Researcher: The target is UPF0145 protein jk0060. I'm giving both starting sequences, the target's first.
Target: MIVTTTNNVEGHTIGQYLRIVSGETVAGINMFKDIGAGFRNITGGRSSAYEGEILQARETALKEMVDRALEMGAHGIVGVDVDYESLGQGGMVMVSATGTAVTFQ
Starting binder: SDDEELTEEEFKEAVYEIIRANYPDADEADVEAVVKKFEKAYEVIKNRDPSFSDEEIKNRMARKLLAFIAEAFKNQ

This is the structural model for those sequences.
Amino acid sequence: MIVTTTNNVEGHTIGQYLRIVSGETVAGINMFKDIGAGFRNITGGRSSAYEGEILQARETALKEMVDRALEMGAHGIVGVDVDYESLGQGGMVMVSATGTAVTFQ
Amino acid sequence: SDDEELTEEEFKEAVYEIIRANYPDADEADVEAVVKKFEKAYEVIKNRDPSFSDEEIKNRMARKLLAFIAEAFKNQ
Repeated sequence: MIVTTTNNVEGHTIGQYLRIVSGETVAGINMFKDIGAGFRNITGGRSSAYEGEILQARETALKEMVDRALEMGAHGIVGVDVDYESLGQGGMVMVSATGTAVTFQ
Repeated sequence: SDDEELTEEEFKEAVYEIIRANYPDADEADVEAVVKKFEKAYEVIKNRDPSFSDEEIKNRMARKLLAFIAEAFKNQ
């Protein structure tokens, strides 16, 4: 499946605009690793693995969006945007991927 | 269902149950303080601009947050 931030794909002609699709996930799991050592500050400091958690969360959100597009028979998703929103608790972030599911002629 | 409404009270109770299941002897005030921290995250989700997130998407997000919390509280 073609997934792109552009509104069109060179070499393909859009047949149908199906609908907006999205995928969502939360990142920041490393901030909770100290819970098992005791009932402490849950919003603990960031680690060097935090960037990896964000990248993985982006891939998870994108995968969910793609899976929803596949369920409706899409060939691609155009106008894709990835949004990051702080949930206010020491690096806990909602990652959202959105786009328009399409078919190609 | 991921699209079913998850109210603030239901979210708070679920978080409380997750914490208590993993920390059965934790002090009540400490548990309530942690629940309040996650309640603020729930509010961020529910207050998203409706032009970007309809109610179904917000319910999915709230349930994703709850699943994240459940995973975070498991003793690894």
Every structure and binding outcome discussed here is a computed estimate from predicted interfaces; none has been measured.

Researcher: Say we engineer K37P/L65F/F73N into the binder. K37, in helix 2, has no steady target contact. In helix 3, L65 rests against target V26 and F73 only grazes target F39. Gain, loss, or no real change in binding?

Modeller: Loss, by prediction, and a large one. The parent sequence stays. The model finds no reliable placement for this variant, so its new contacts can't be read. Proline tends to break helices, which may be part of the trouble, but the three substitutions can't be separated.

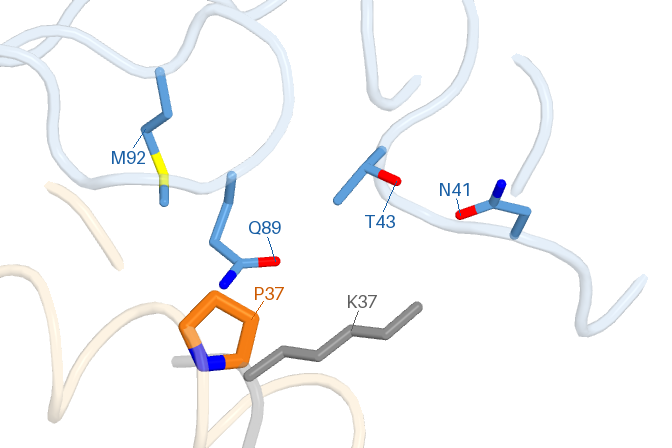
K37P laid onto the earlier design's pose near target N41, T43, Q89 and M92, with the old side chain gray, the new one orange and the target's residues blue. These views use one predicted model apiece and draw its polar contacts as dashes; the text follows the consensus of the predictions, so the two can differ.

Researcher: What happens to binding in the K64L/F68W/N75L variant? All three sit in helix 3. K64 forms a salt bridge with target E64, F68 lies against target V26, A27, G28 and M92, and N75 has no steady contact.

Modeller: It likely goes down, by a large margin, so the parent sequence is unchanged. Again no dependable placement emerges. Leucine can't replace lysine's charge opposite E64, a plausible cost, though F68W or N75L may share the blame.

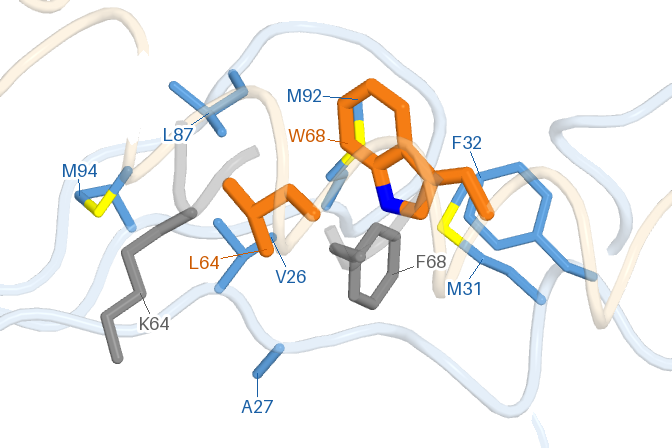
F68W and K64L laid onto the earlier design's pose, near target V26, A27, M31, F32, L87, M92 and M94.

Researcher: Does V34A/I45G compromise recognition of the target? Both residues are in helix 2: V34 touches target F39 and I42, and I45 touches target L87 and M94.

Modeller: Yes, recognition is predicted to be plainly compromised, and the parent sequence stands. The binder shifts. A34 now meets target I35 and F39, while G45 has only a faint contact with L87. Elsewhere, F52 reaches target I20 and K64 hydrogen-bonds to the backbone of target E24. Those additions don't appear to make up for the lost hydrophobic bulk.

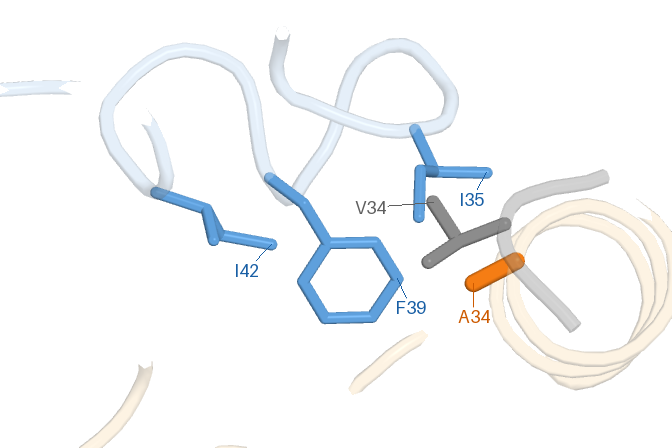
V34A near target I35, F39 and I42.

Researcher: Is V31E/F68W something I'd regret ordering, binding-wise? V31, in helix 2, lightly touches target F39. F68 is still against V26, A27, G28 and M92.

Modeller: Probably; binding is predicted to get much worse. We keep the parent sequence. The variant has no trustworthy placement. A charged glutamate is a poor match for the hydrophobic surroundings of F39, but F68W is here too, so neither can be blamed alone.

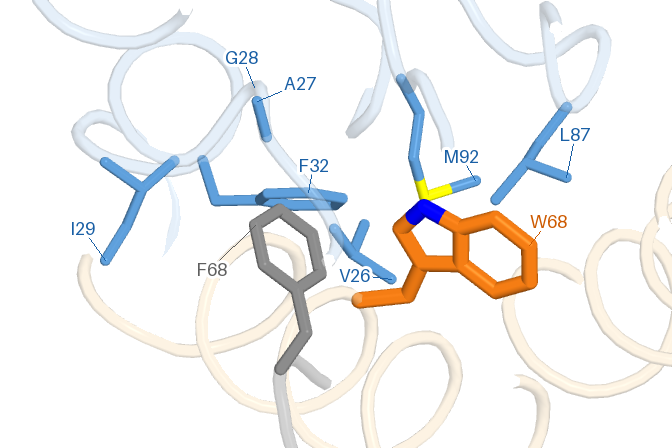
F68W laid onto the earlier design's pose, near target V26, A27, G28, I29, F32, L87 and M92.

Researcher: Say we engineer V34T/R60K/F73L. V34 covers target F39 and I42. R60, in helix 3, hydrogen-bonds to target S22 and pairs with target E24, despite lying close to the like-charged R68 of the target. F73 grazes F39. Gain, loss, or no real change?

Modeller: Loss, and a large one in the predictions; nothing is carried forward. The new contacts are unresolved. Threonine is more polar than valine, which may suit the F39 and I42 patch less well, but the effects of R60K and F73L can't be split off.

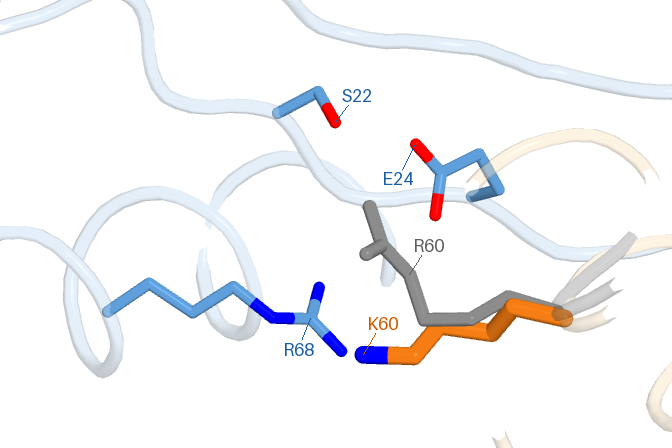
R60K laid onto the earlier design's pose, near target S22, E24 and R68.

Researcher: What happens to binding in the I57A/A72Q variant? Both are in helix 3, with I57 against target E24 and A72 against target F32.

Modeller: It likely goes up, a plain gain, and both substitutions join the parent sequence. A57 keeps only light contact with target S22 and E24, and Q72 lightly meets N30 and M31. F68 also gains M31, while R48 gives up some packing against E85. One possible reason is that polar glutamine suits the neighborhood of N30, though the pair was never separated.

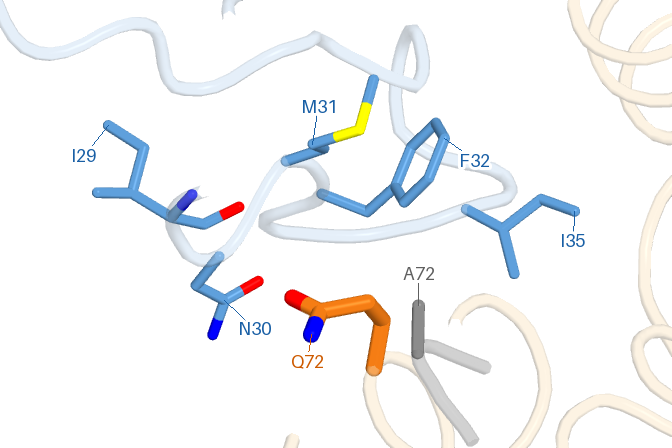
A72Q near target I29, N30, M31, F32 and I35.

Researcher: Does Y23W/I45G/L65K compromise recognition of the target? Y23, in a loop, touches target I35. I45 covers L87 and M94, and L65 lightly touches V26, L87 and M92.

Modeller: Yes, recognition is predicted to be badly compromised, so the parent sequence remains as it was. No placement is reliable enough to show new contacts. Glycine removes all of I45's hydrophobic side chain, a likely contributor among three.

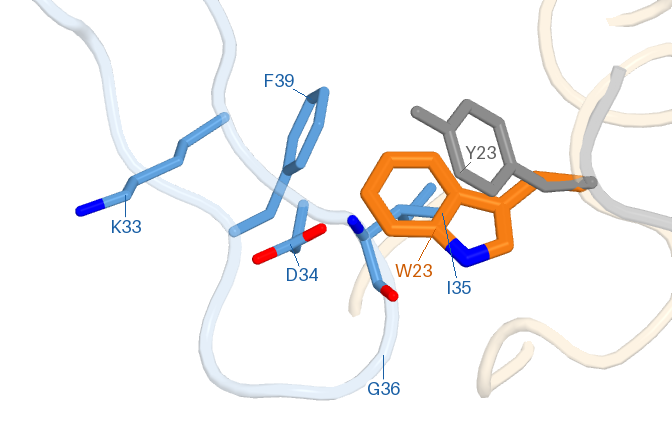
Y23W laid onto the earlier design's pose, near target K33, D34, I35, G36 and F39.

Researcher: Is V31L/R48V something I'd regret ordering, binding-wise? V31 now brushes target I35. R48, in the loop after helix 2, forms salt bridges with target D83 and E85.

Modeller: Probably; binding is predicted to get plainly worse, and the parent sequence holds. L31 has no steady contact, V48 only grazes target M94, and L65 settles more firmly on V26. The likeliest cost is the missing positive charge opposite two acids.

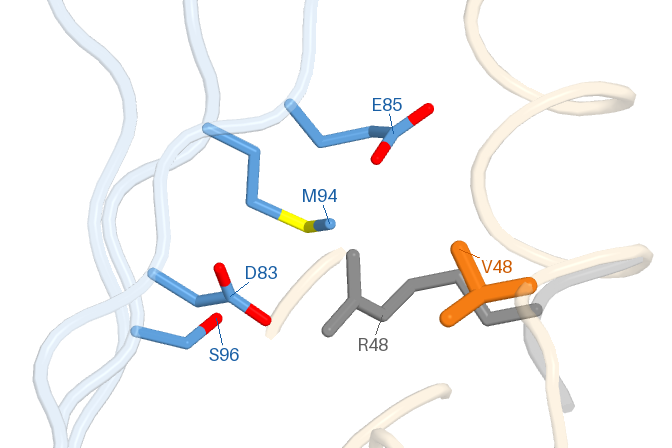
R48V near target D83, E85, M94 and S96.

Researcher: Say we engineer R48K/D54P, which keeps a positive charge at 48. R48 pairs with D83 and E85, and D54, in a loop, lightly touches target R19. Gain, loss, or no real change?

Modeller: Loss, predicted to be large, with the parent sequence kept. K48 pairs with D83 but no longer with E85, and P54 has no steady contact. K64 gains a hydrogen bond to the backbone of target E24 but leaves T25. Losing the E85 pairing may hurt, yet these contacts don't fully explain so big a drop.

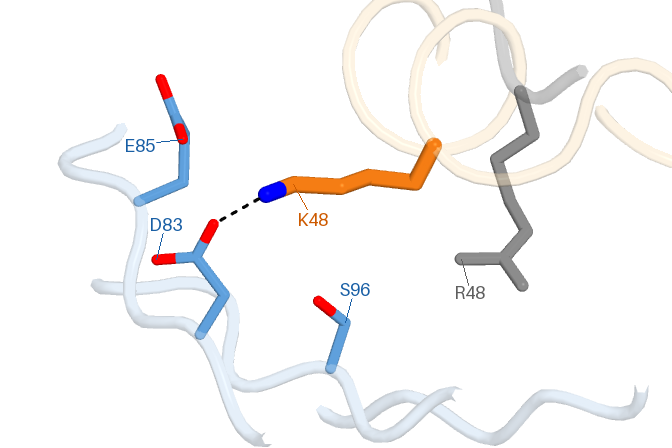
R48K, with the old binder laid onto the new pose, near target D83, E85 and S96.

Researcher: What happens to binding in the F38Q/I45L/K64E variant? F38, in helix 2, sits on target F32 and M92, and I45 on L87 and M94. K64 touches E24 and T25 and pairs with E64.

Modeller: It likely goes down, and far down; the parent sequence is retained. The new arrangement can't be resolved. K64E would set acid against acid at E64, a reasonable suspect, but it comes with two other changes.

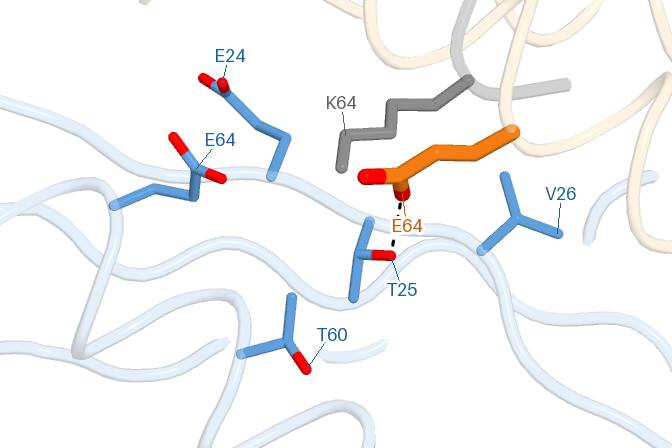
K64E near target E24, T25, V26, T60 and E64.

Researcher: Does K37Q/M61E/L65F compromise recognition of the target? K37 touches target Q89, M61 in helix 3 covers E24 and M94, and L65 makes light contact with V26, L87 and M92.

Modeller: Yes, recognition is predicted to be severely compromised, and the parent sequence is untouched. The variant's contacts are unclear. M61E would bring a negative charge near target E24, which may repel it, though the other two substitutions could matter as well.

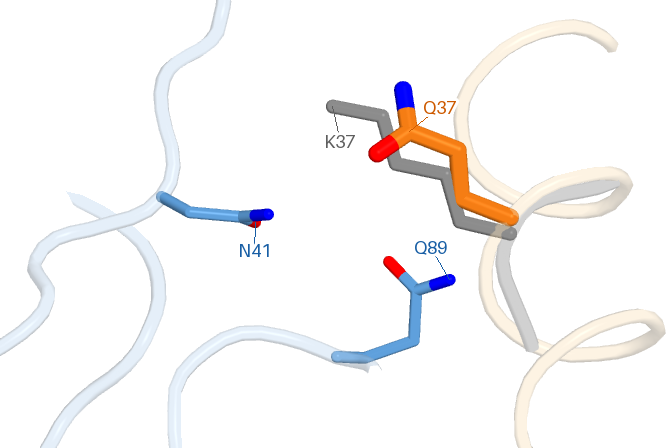
K37Q laid onto the earlier design's pose, near target N41 and Q89.

Researcher: Is M61A/R63Y something I'd regret ordering, binding-wise? M61 covers E24 and M94. R63, also in helix 3, has no steady target contact.

Modeller: No, it is predicted to improve binding plainly, and both substitutions enter the parent sequence. A61 still touches E24 and M94, and Y63 remains without steady contact. L65 firms up on V26, while K64 leaves E24. The smaller side chain seems sufficient at 61, but the contacts don't show where the gain comes from.

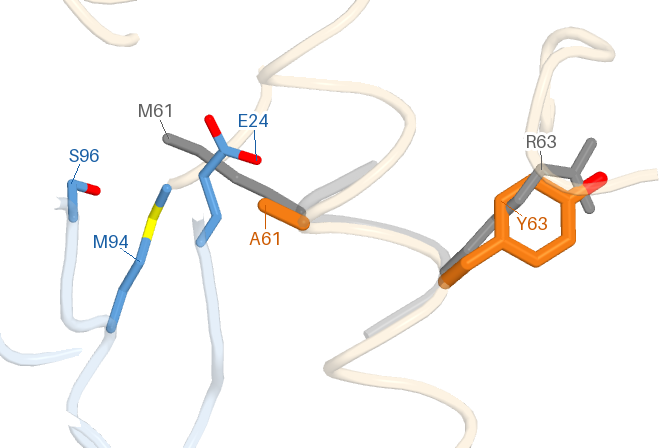
M61A and R63Y near target E24, M94 and S96.

Researcher: Say we engineer K37I/V44K into the binder. Both are in helix 2. K37 lightly touches target N41 and Q89, and V44 touches E85 and L87. Gain, loss, or no real change?

Modeller: Loss, a large one by prediction, so neither is adopted. I37 reaches L87 and M92, and K44 forms salt bridges with D83 and E85. But the binder shifts: F38 loses F32 and M92, and I45 trades L87 for E24 and M94. Losing F38's hydrophobic contacts may outweigh the added charge pairs.

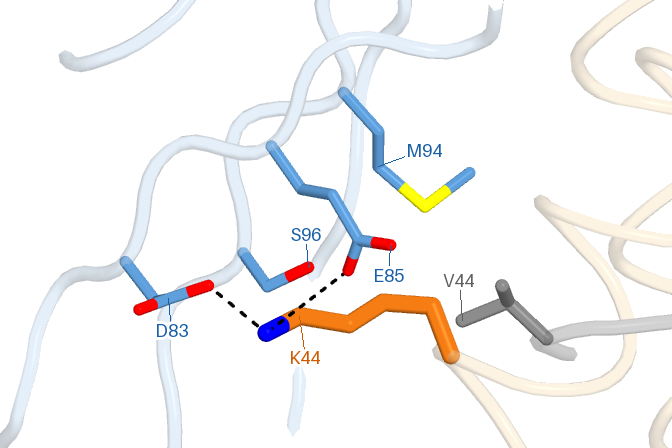
V44K, with the old binder laid onto the new pose, near target D83, E85, M94 and S96.

Researcher: What happens to binding in the V44Y/R48L/A57Y variant? V44 touches E85 and L87, R48 pairs with D83 and E85 and touches M94, and A57 lightly meets S22 and E24.

Modeller: It likely goes down, by a wide margin, and the parent sequence stays. Y44 hydrogen-bonds to E85, Y57 does so to S96, and F73 gains F39. However, L48 has no steady contact, A41 leaves L87 and A61 leaves E24. Loss of arginine's charge is a likely factor, not an isolated one.

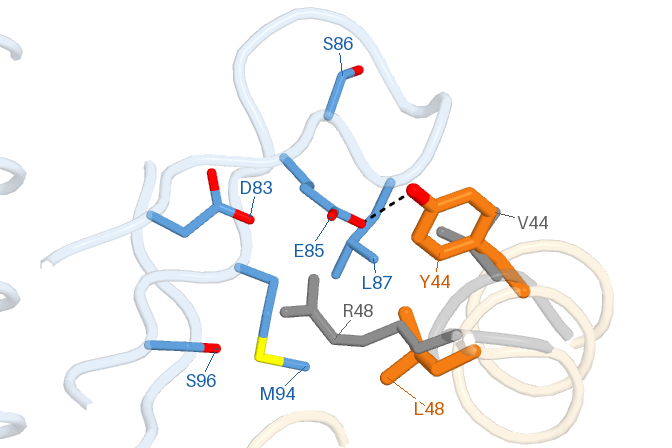
V44Y and R48L near target D83, E85, S86, L87, M94 and S96.

Researcher: Does D25G/K40V compromise recognition of the target? D25, in a loop, and K40, in helix 2, both lack steady target contact.

Modeller: Yes, recognition is predicted to be heavily compromised; we keep the parent sequence. V40 now touches L87, and K37 hydrogen-bonds to the backbones of L87 and Q89. The binder shifts, though, costing F38 its F32 and M92 contacts and A41 its L87 contact. That lost hydrophobic contact may explain the drop.

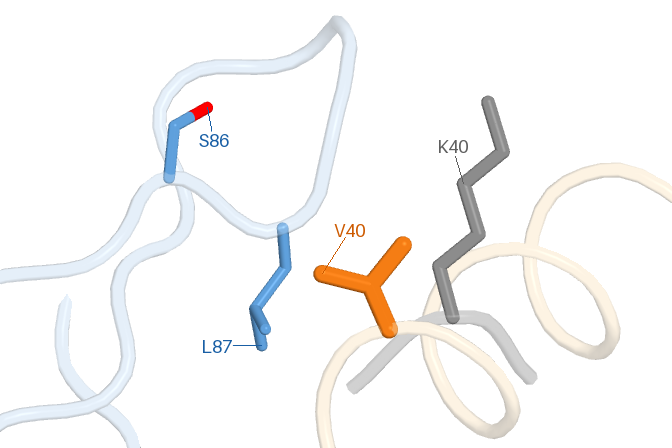
K40V, with the old binder laid onto the new pose, near target S86 and L87.

Researcher: Is K64Y/Q72N something I'd regret ordering, binding-wise? K64 touches T25 and pairs with E64, and Q72 hydrogen-bonds to the backbone of target N30.

Modeller: Probably; binding is predicted to get much worse, and the parent sequence is kept. No dependable placement appears. Tyrosine lacks the positive charge that pairs with E64, a likely cost, but Q72N can't be ruled out.

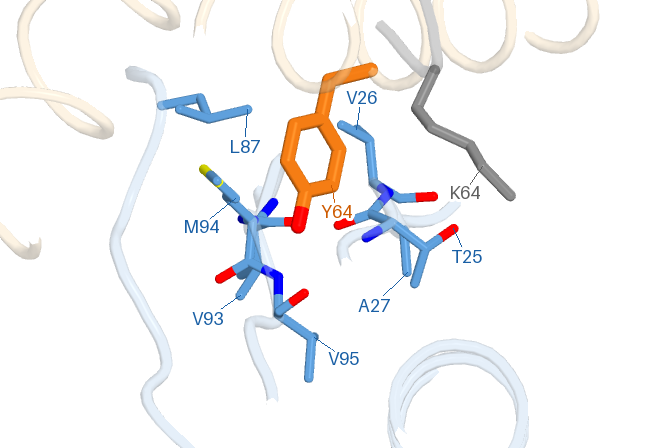
K64Y laid onto the earlier design's pose, near target T25, V26, A27, L87, V93, M94 and V95.

Researcher: Say we engineer F38Y/V44K/S53M. F38 covers target M31, F32 and M92, V44 touches E85 and L87, and S53, in a loop, has no steady contact. Gain, loss, or no real change?

Modeller: Gain, a plain one by prediction, and all three are carried forward. Y38 keeps F32 and M92. K44 pairs with E85, hydrogen-bonds to the backbone of S86 and touches L87, while M53 reaches M94. V34 loses F39 and A61 loses M94. The new charge pair probably helps, but its share can't be isolated.

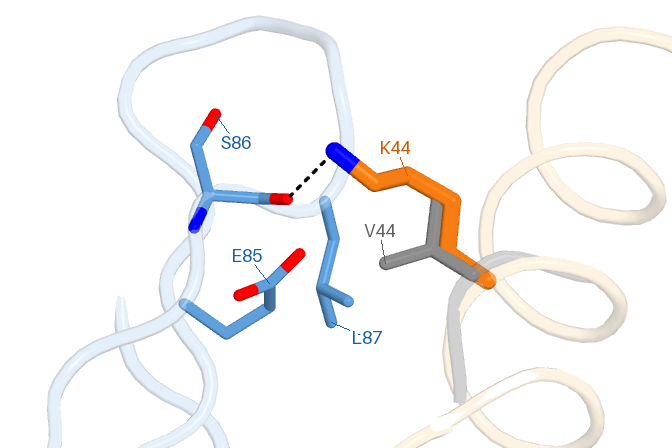
V44K near target E85, S86 and L87.

Researcher: Which design is best overall?

Modeller: This last one, predicted to bind far better than the starting design. It carries F38Y, V44K, S53M, I57A, M61A, R63Y and A72Q.
Final binder: SDDEELTEEEFKEAVYEIIRANYPDADEADVEAVVKKYEKAYEKIKNRDPSFMDEEAKNRAAYKLLAFIAEQFKNQ

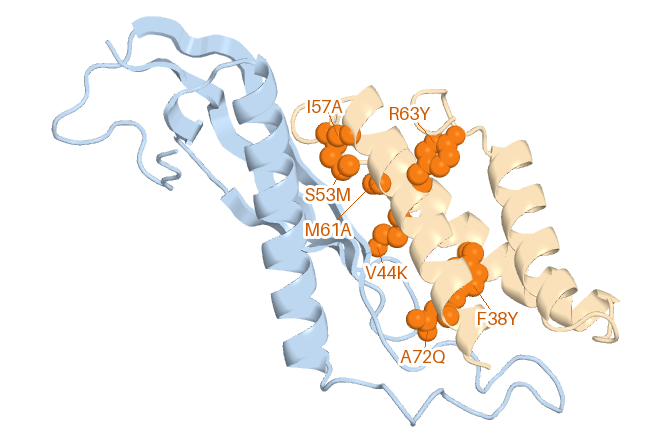
The whole final complex, target pale blue and binder pale orange, with the side chains that differ from the start shown as orange spheres.

Researcher: So what does this target want from a binder?

Modeller: The predictions favor a hydrophobic core with charges around it. Position 38 should be aromatic, over target F32 and M92: tyrosine is tolerated, and both candidates whose shifted pose costs F38 those contacts fare badly. I45 over L87 and M94, L65 by V26, and F68 over V26, A27, G28 and M92 are best left alone. Their replacements appear only in losing candidates, though never by themselves.

Around that core, the predictions favor positive charge facing acids: R48 toward D83 and E85, R60 toward E24, K64 toward E64. Every change tried at these positions falls in a losing candidate, again always in company. Lysine at 44 can pair with E85, but it appears in one gain and one loss, so it seems to help only if the core contacts hold.

Alanine looks sufficient at 57 and 61, and glutamine is acceptable at 72. What to avoid, with the same caution about combined changes, is proline within helix 2, acidic side chains near E24 or E64, and any substitution that shifts the binder off F32 and M92.